Scientist: The target is a bacterial alpha-L-rhamnosidase N-terminal domain-containing protein from Bacillota.

Target sequence: MVLPITKSARRFGYIIWNRSKNPEVEKMLDGLTTVKVYLNGFYLGEKKIDRKYYRISLGYKFTRALPEDAKFYVLKLEDKNKLKVECE

Starting nanobody, numbered sequentially: QVQLQESGGGLVQPGGSLTLSCAASGYTFSDHNMGWFRQAPGKENEGVAAIYAIGGPTTYADSVKGRFTISRDNAKDTVYLRMNSLKPEDTAIYYCASKRSGGRGSRGSFYWGQGTQVTVSS

In silico complex, binder last:
């Protein structure tokens, strides 16, 4: 699935979704409290799923290191709890 | 064509140190995220360390944090893995990996080196 990399998400280091616009993210993450995050194939660690603000922290150093022409996160959940994050 | 060549592996006693190097050619090295993976006998390939192209942030597997350091030298098209306080469980073939940073082309597979053996034994 695809989420935009907003200016705020890039600046502050998040994957951010909207509960009403992106209900598929809630379905994908159903039953999980954490995910093992892989950014562009490299492991970043186990991260909490913040359901109050609908976000997962990648860390601002990593999101600010994404190329300016990267417009979208492409998300895939593998092996129950491995969140694979690519950028397009 | 892309080429990645690892070097610096060898036999070392527990508690020892090694530095691995990976020389890259055939592409614009500074545009690539670089990393090290390892595979021990009978185990799956695992990510060890990575350094991202833009800004240079690094990430490490929990099992190597505080002991291993990844760095890169864009002037020499080389990525390094300094390994300290080596343990027998660090014994593996270590592979250099490269993936283009950025939207287009970033969906492809890693480019891989051929590997270098690290053996930690008494």
């Amino acid at each position: 699935m695809v989420l935009p990399i907003t200016k705020s998400a890039r600046r502050f280091g998040y994957i951010i979704w909207n509960r009403s616009k992106n209900p598929e993210v809630e379905k994908m993450l159903d039953g999980l409290t954490t995910v093992k995050v892989y950014l562009n194939g490299f492991y970043l660690g186990e991260k909490k799923i913040d359901r109050k603000y609908y976000r997962i922290s990648l860390g601002y150093k990593f999101t600010r290191a994404l190329p300016e022409d990267a417009k979208f996160y492409v998300l895939k959940l593998e092996d129950k709890n491995k969140l694979k994050v690519e950028c397009e | 064509q892309v080429q990645l060549q690892e070097s610096g592996g060898g036999l070392v006693q527990p508690g020892g140190s090694l530095t691995l190097s990976c020389a890259a050619s055939g592409y614009t090295f500074s545009d690539h995220n670089m990393g090290w993976f390892r595979q021990a006998p009978g185990k799956e390939n695992e990510g060890v360390a990575a350094i991202y192209a833009i800004g240079g942030p690094t990430t490490y597997a929990d099992s190597v944090k505080g002991r291993f350091t990844i760095s890169r030298d864009n002037a020499k098209d080389t990525v390094y893995l300094r390994m300290n306080s080596l343990k027998p469980e660090d014994t593996a073939i270590y592979y250099c990996a490269s993936k283009r940073s950025g939207g287009r082309g970033s969906r492809g597979s890693f480019y891989w080196g051929q590997g270098t053996q690290v053996t930690v034994s008494s």

The structures and binding changes discussed here are computed predictions, not observations.

In the binder's CDR2, Y52 touches target L39, F42 and F62 and hydrogen-bonds to L39's backbone. What's Y52F likely to do to binding?

Colleague: Likely enhance it, so this becomes the reference. F52 gives up the hydrogen bond, keeps the packing and adds target L44, while binder N33 and S106 gain hydrogen bonds to target N40. This greasy patch probably suits a ring without a hydroxyl.

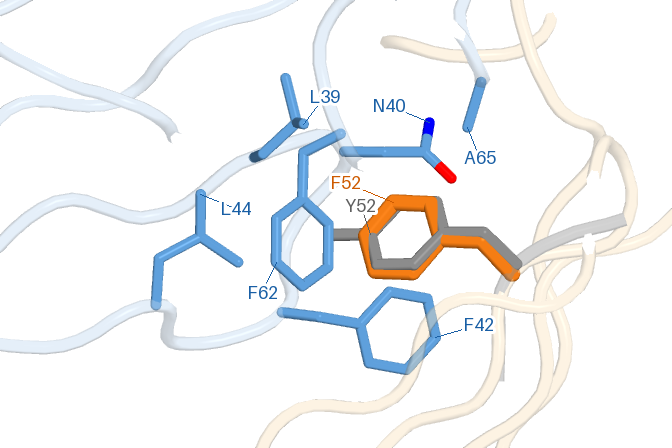
Y52F amid target L39, F42, L44 and F62, with the old side chain gray, the new orange and target residues blue. Here and below, any dashes link polar atoms that lie close in one sampled model; the text goes by what most predictions agree on, which may be fewer bonds.

Scientist: Binder A50 and F52 rest against target F42, A97 grazes it, and S106 bonds to target N40. Does the A50T/F52G/A97Y/S106T variant lose predicted affinity?

Colleague: Yes, heavily, and no reliable binding mode emerges. Removing the ring from that hydrophobic patch is a plausible cause, though four substitutions share the blame.

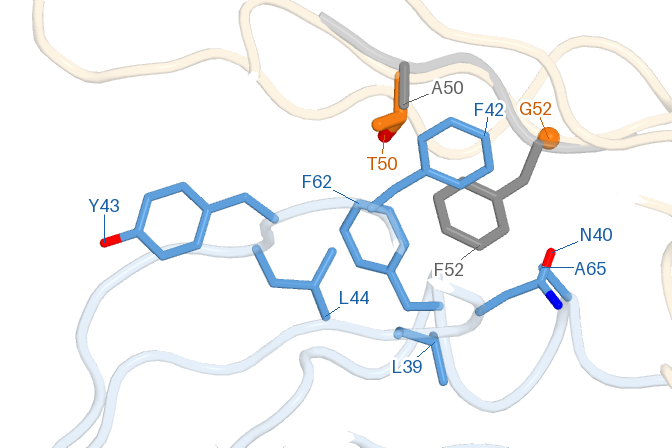
F52G and A50T laid onto the reference's pose, near target L39, F42 and F62.

Scientist: Binder G56 has no lasting contact, R100's backbone bonds to target N40, S101 brushes N40 and P67, and F110 lies against target G41 and F42. Is G56N/R100H/S101A/F110M deleterious?

Colleague: No, it is predicted to be advantageous, and becomes the reference. M110 keeps the ring's partners, H100 only grazes N40, and N56 and A101 add nothing. Binder K99 now reaches target F42, but other contacts disappear, so the gain has no clear explanation.

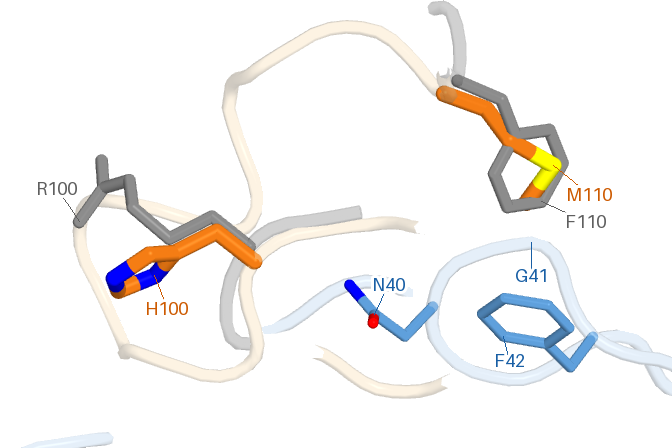
F110M and R100H beside target N40, G41 and F42.

Scientist: Binder G35, in CDR1, just brushes target F42. Describe the change in predicted affinity from G35A.

Colleague: It falls sharply. The new methyl presses on F42, and binder N33 loses its hydrogen bond to target N40. Glycine probably leaves room the ring needs, so an added contact can mean crowding.

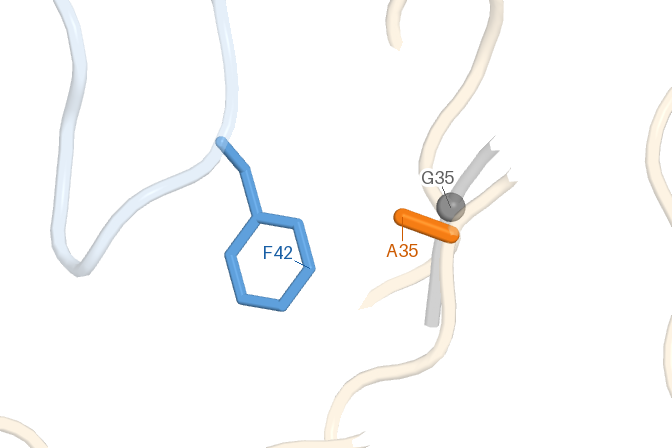
G35A next to target F42.

Scientist: Binder N33 bonds to target N40 and touches F42, while H100 grazes N40. Real talk, is N33L/H100N bad news for binding?

Colleague: Yes, predicted binding suffers badly. L33 still meets F42 but cannot make the hydrogen bond, and N100 only brushes target P67. The binder shifts, breaking the salt bridge from its E44 to target K82. Losing N33's amide may be responsible, but it isn't changed alone.

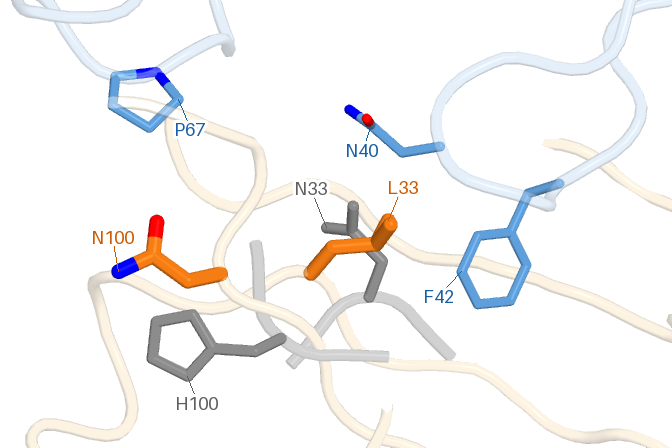
N33L and H100N with target N40, F42 and P67.

Scientist: Binder G102, in CDR3, lightly touches target P67. Statement: G102A would impair recognition. True?

Colleague: Not true; predicted recognition stays about steady, and the reference stands. A102 settles against P67 and binder R104 gains a salt bridge to target D69, yet these contacts bring no evident benefit.

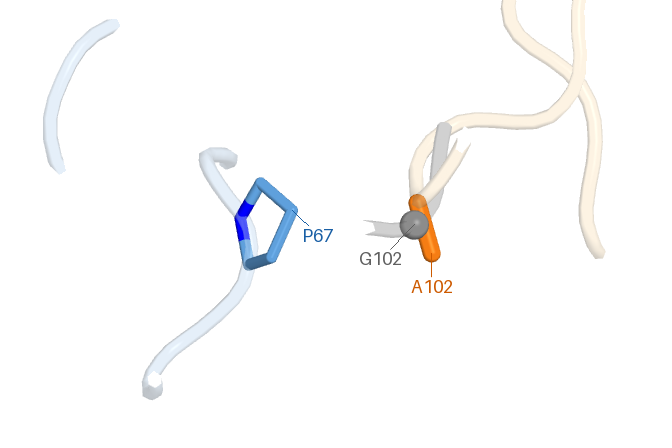
G102A beside target P67.

Scientist: Binder I54 contacts target A65, and T59 contacts L44 and F62. Binder S98 grazes target F42, and G103 skims P67, D69, C87 and E88. What's I54F/T59S/S98R/G103R likely to do?

Colleague: Likely diminish binding. R103 forms a salt bridge with target D69, while F54 and R98 find no new partners. S59 bonds to target Y43's backbone but loses F62. That lost packing, or an arginine near F42, might outweigh the new bridge.

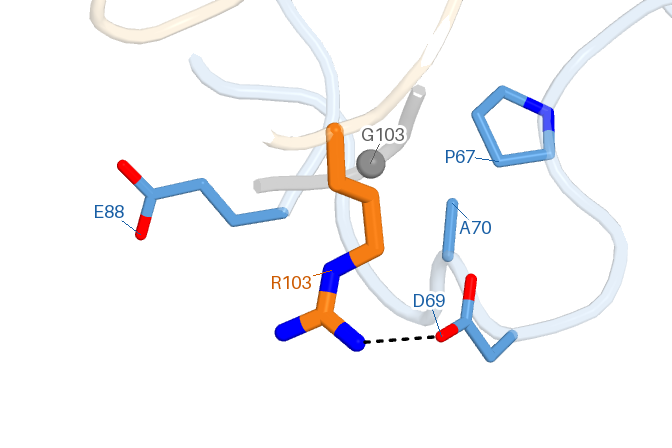
G103R with target P67, D69, A70 and E88.

Scientist: Binder F52, P57 and T59 all contact target F62 and nearby residues, and K99 touches target N40 and F42 and pairs with E86. Does F52I/P57W/T59I/K99N lose affinity?

Colleague: Yes, a large loss is predicted, with no dependable placement on the target. Reshaping the hydrophobic face while removing a positive charge probably disturbs too much at once.

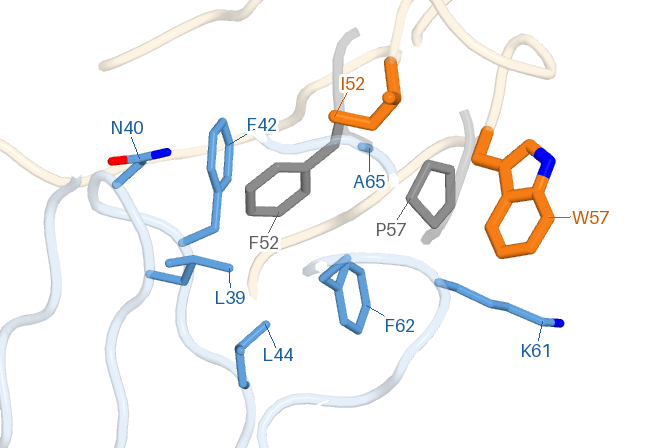
F52I and P57W laid onto the reference's pose, near target L39, F42, K61 and F62.

Scientist: Again binder K99, with its salt bridge to target E86, now together with G102, which brushes target P67. Is K99T/G102P deleterious?

Colleague: Yes, strongly so in the prediction. T99 loses the bridge and only skims N40 and F42, P102 has no lasting contact, and binder N33 lets go of N40. Either the missing charge or a stiffer loop could be responsible.

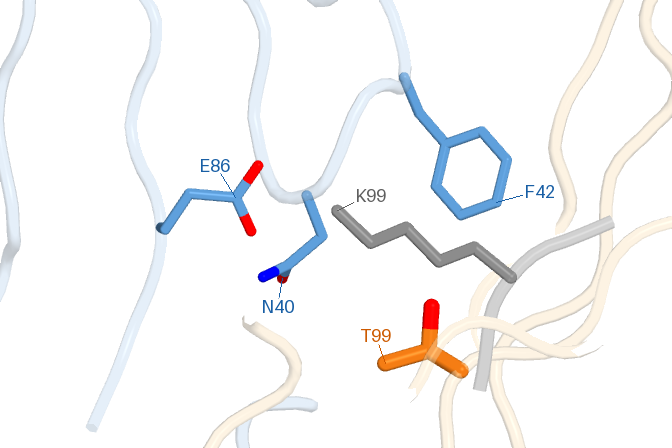
K99T with target N40, F42 and E86.

Scientist: Binder S98 makes only glancing contact with target F42. How does predicted affinity change with S98D?

Colleague: It drops steeply. D98 still only grazes F42, and binder N33's bond to target N40 disappears. A charge may be poorly accommodated here, which would also fit the variant carrying S98R.

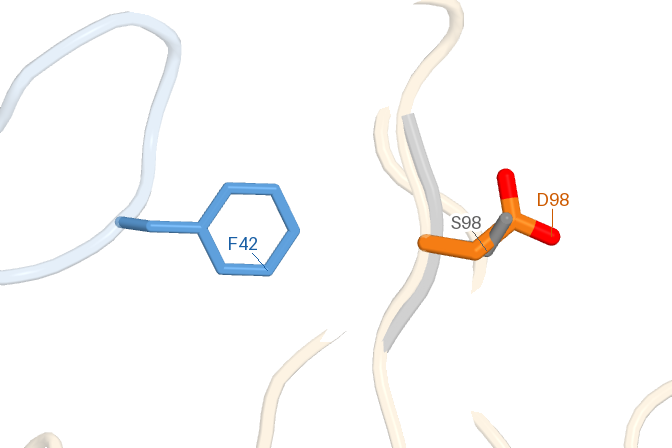
S98D near target F42.

Scientist: Binder K99 lies along target N40 and F42 and pairs with E86. Is K99T on its own bad news?

Colleague: Yes, predicted binding suffers greatly, even without the proline. T99 retains F42 but loses N40 and E86, and binder N33's hydrogen bond goes too. The position seems to need both length and positive charge.

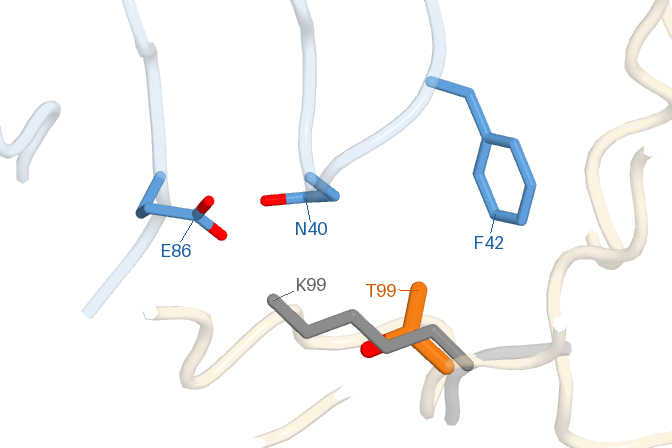
The single substitution K99T beside target N40, F42 and E86.

Scientist: Take that same K99, bridging to target E86, and binder G103, skimming target P67, D69, C87 and E88. K99R/G103A would impair recognition. True?

Colleague: Not true; predicted recognition improves, making this the reference. R99 keeps lysine's contacts and adds a hydrogen bond to target N40's backbone. A103 only brushes N40, while binder F52 gains target N40 and A65. Arginine's extra hydrogen-bond donors plausibly help, though alanine may contribute.

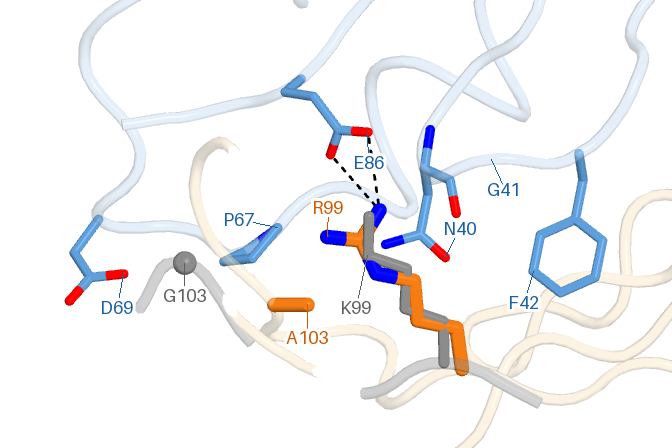
K99R and G103A with target N40, F42, D69 and E86.

Scientist: Binder A50 and S98 border target F42, R99 holds N40 and E86, and R104 pairs with target D69 while touching P67, C87 and E88. What's A50G/S98T/R99K/R104K likely to do?

Colleague: Likely diminish binding greatly. G50 and K104 have no lasting contacts, T98 still grazes F42, and K99 keeps its salt bridge but lacks the backbone bond. Charge alone apparently doesn't replace the arginines, though the changes near F42 could matter as much.

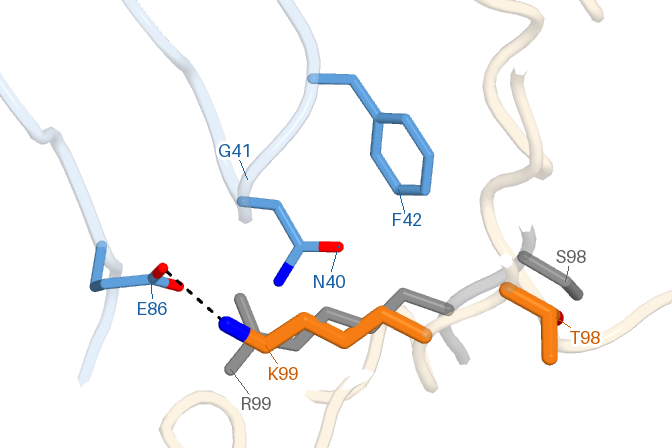
R99K and S98T near target N40, F42 and E86.

Scientist: Binder I54 rests on target A65, and P57 on K61 and F62. Does I54W/P57I lose affinity?

Colleague: Yes, the predicted loss is large. I57 keeps proline's partners and W54 spreads across target L39, N40, A65 and L66, but binder F52 loses N40 and A65. Tryptophan may compete with F52 for space, or CDR2 may need proline's rigidity.

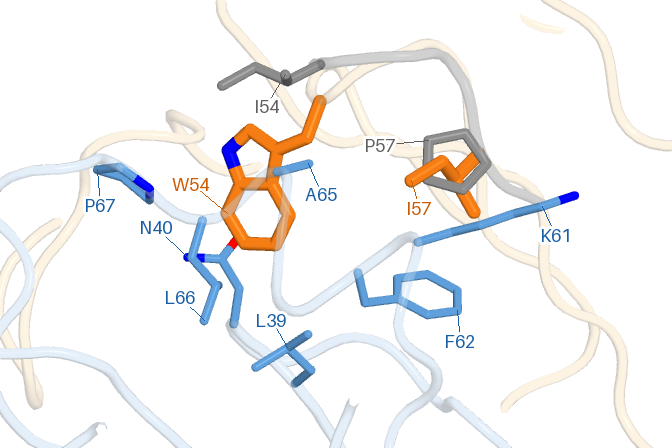
I54W and P57I with target L39, N40, K61, F62, A65 and L66.

Scientist: Binder M34 has only slight contact with target F42. Is M34L deleterious?

Colleague: No, it is predicted to be roughly neutral, and isn't carried forward. L34 is just as marginal to the interface. This side chain usually points into the nanobody's core, where leucine can probably stand in.

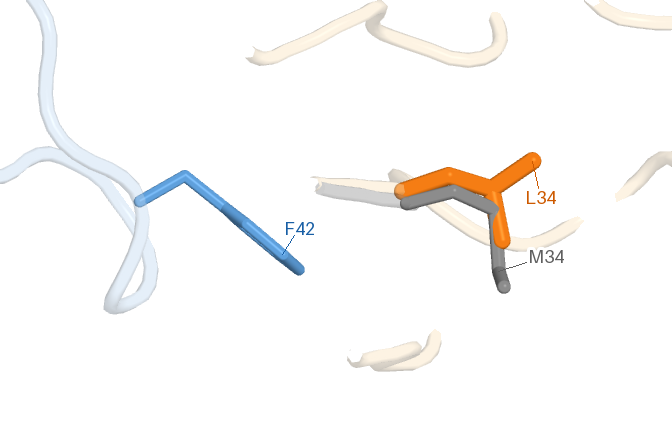
M34L near target F42.

Scientist: Binder G35 grazes target F42, and G105's backbone hydrogen-bonds to target C87 and E88. Describe predicted affinity after G35Y/G105D.

Colleague: It plunges, leaving no credible pose. Since even alanine is costly at 35, tyrosine probably blocks F42. Aspartate at 105 could also be repelled by target E86 and E88.

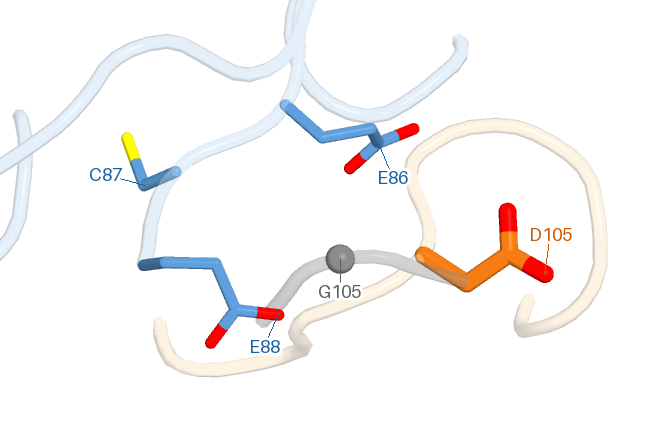
G105D laid onto the reference's pose, beside target E86, C87 and E88.

Scientist: Binder P57 touches target K61 and F62, R99 and R104 pair with target E86 and D69, and G105 bonds to C87 and E88. Is P57V/R99T/R104Y/G105L bad news?

Colleague: Yes, predicted binding suffers severely. V57 adds target A65 and T99 still bonds to N40's backbone, but both salt bridges vanish. Y104 only skims the target and L105 loses its hold. CDR3 probably gives up too much of its polar attachment.

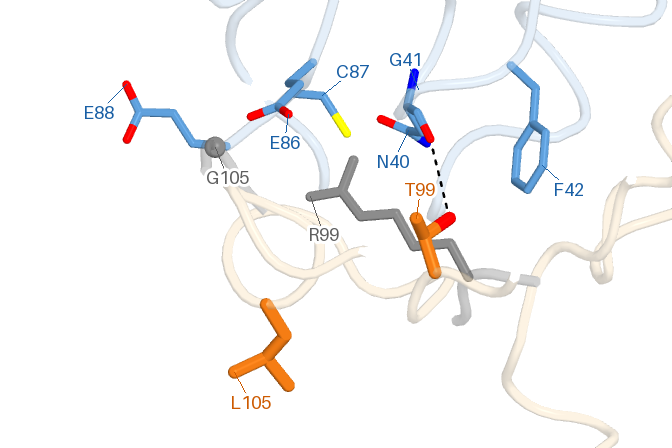
R99T and G105L with target N40, F42, E86, C87 and E88.

Scientist: Which design comes out best, and what does this target want?

Colleague: The one carrying Y52F/G56N/K99R/R100H/S101A/G103A/F110M, which is predicted to bind far better than the start, with a confidently modelled interface.

Its sequence: QVQLQESGGGLVQPGGSLTLSCAASGYTFSDHNMGWFRQAPGKENEGVAAIFAIGNPTTYADSVKGRFTISRDNAKDTVYLRMNSLKPEDTAIYYCASRHAGARGSRGSMYWGQGTQVTVSS

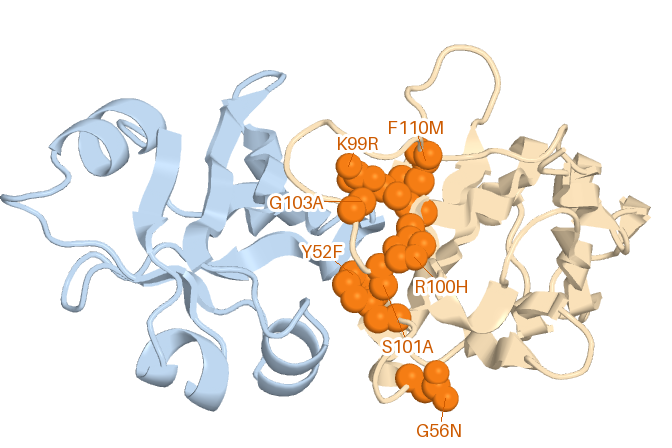
The whole final complex, target pale blue and binder pale orange, with side chains that differ from the start as orange spheres.

Colleague: The predictions favor a snug pocket around target F42, lined by binder N33, F37, A50, F52 and M110, with G35 leaving room. Phenylalanine is preferred to tyrosine at 52, and binder I54, P57 and T59 extend the packing over target A65, F62 and L44.

They also favor a hydrogen bond from binder N33 to target N40, and a long, positive side chain at 99 to reach E86, with arginine in the best design. Binder R104 and R107 pair with target D69 and E88, and G105 lets the backbone meet C87.

Avoid bulk at binder position 35, aspartate at 98 and threonine at 99, each predicted to be costly alone. Larger rings at 54 and replacements for P57 or G105 also fare poorly, though only in combinations. Extra contacts alone do not ensure better predicted binding.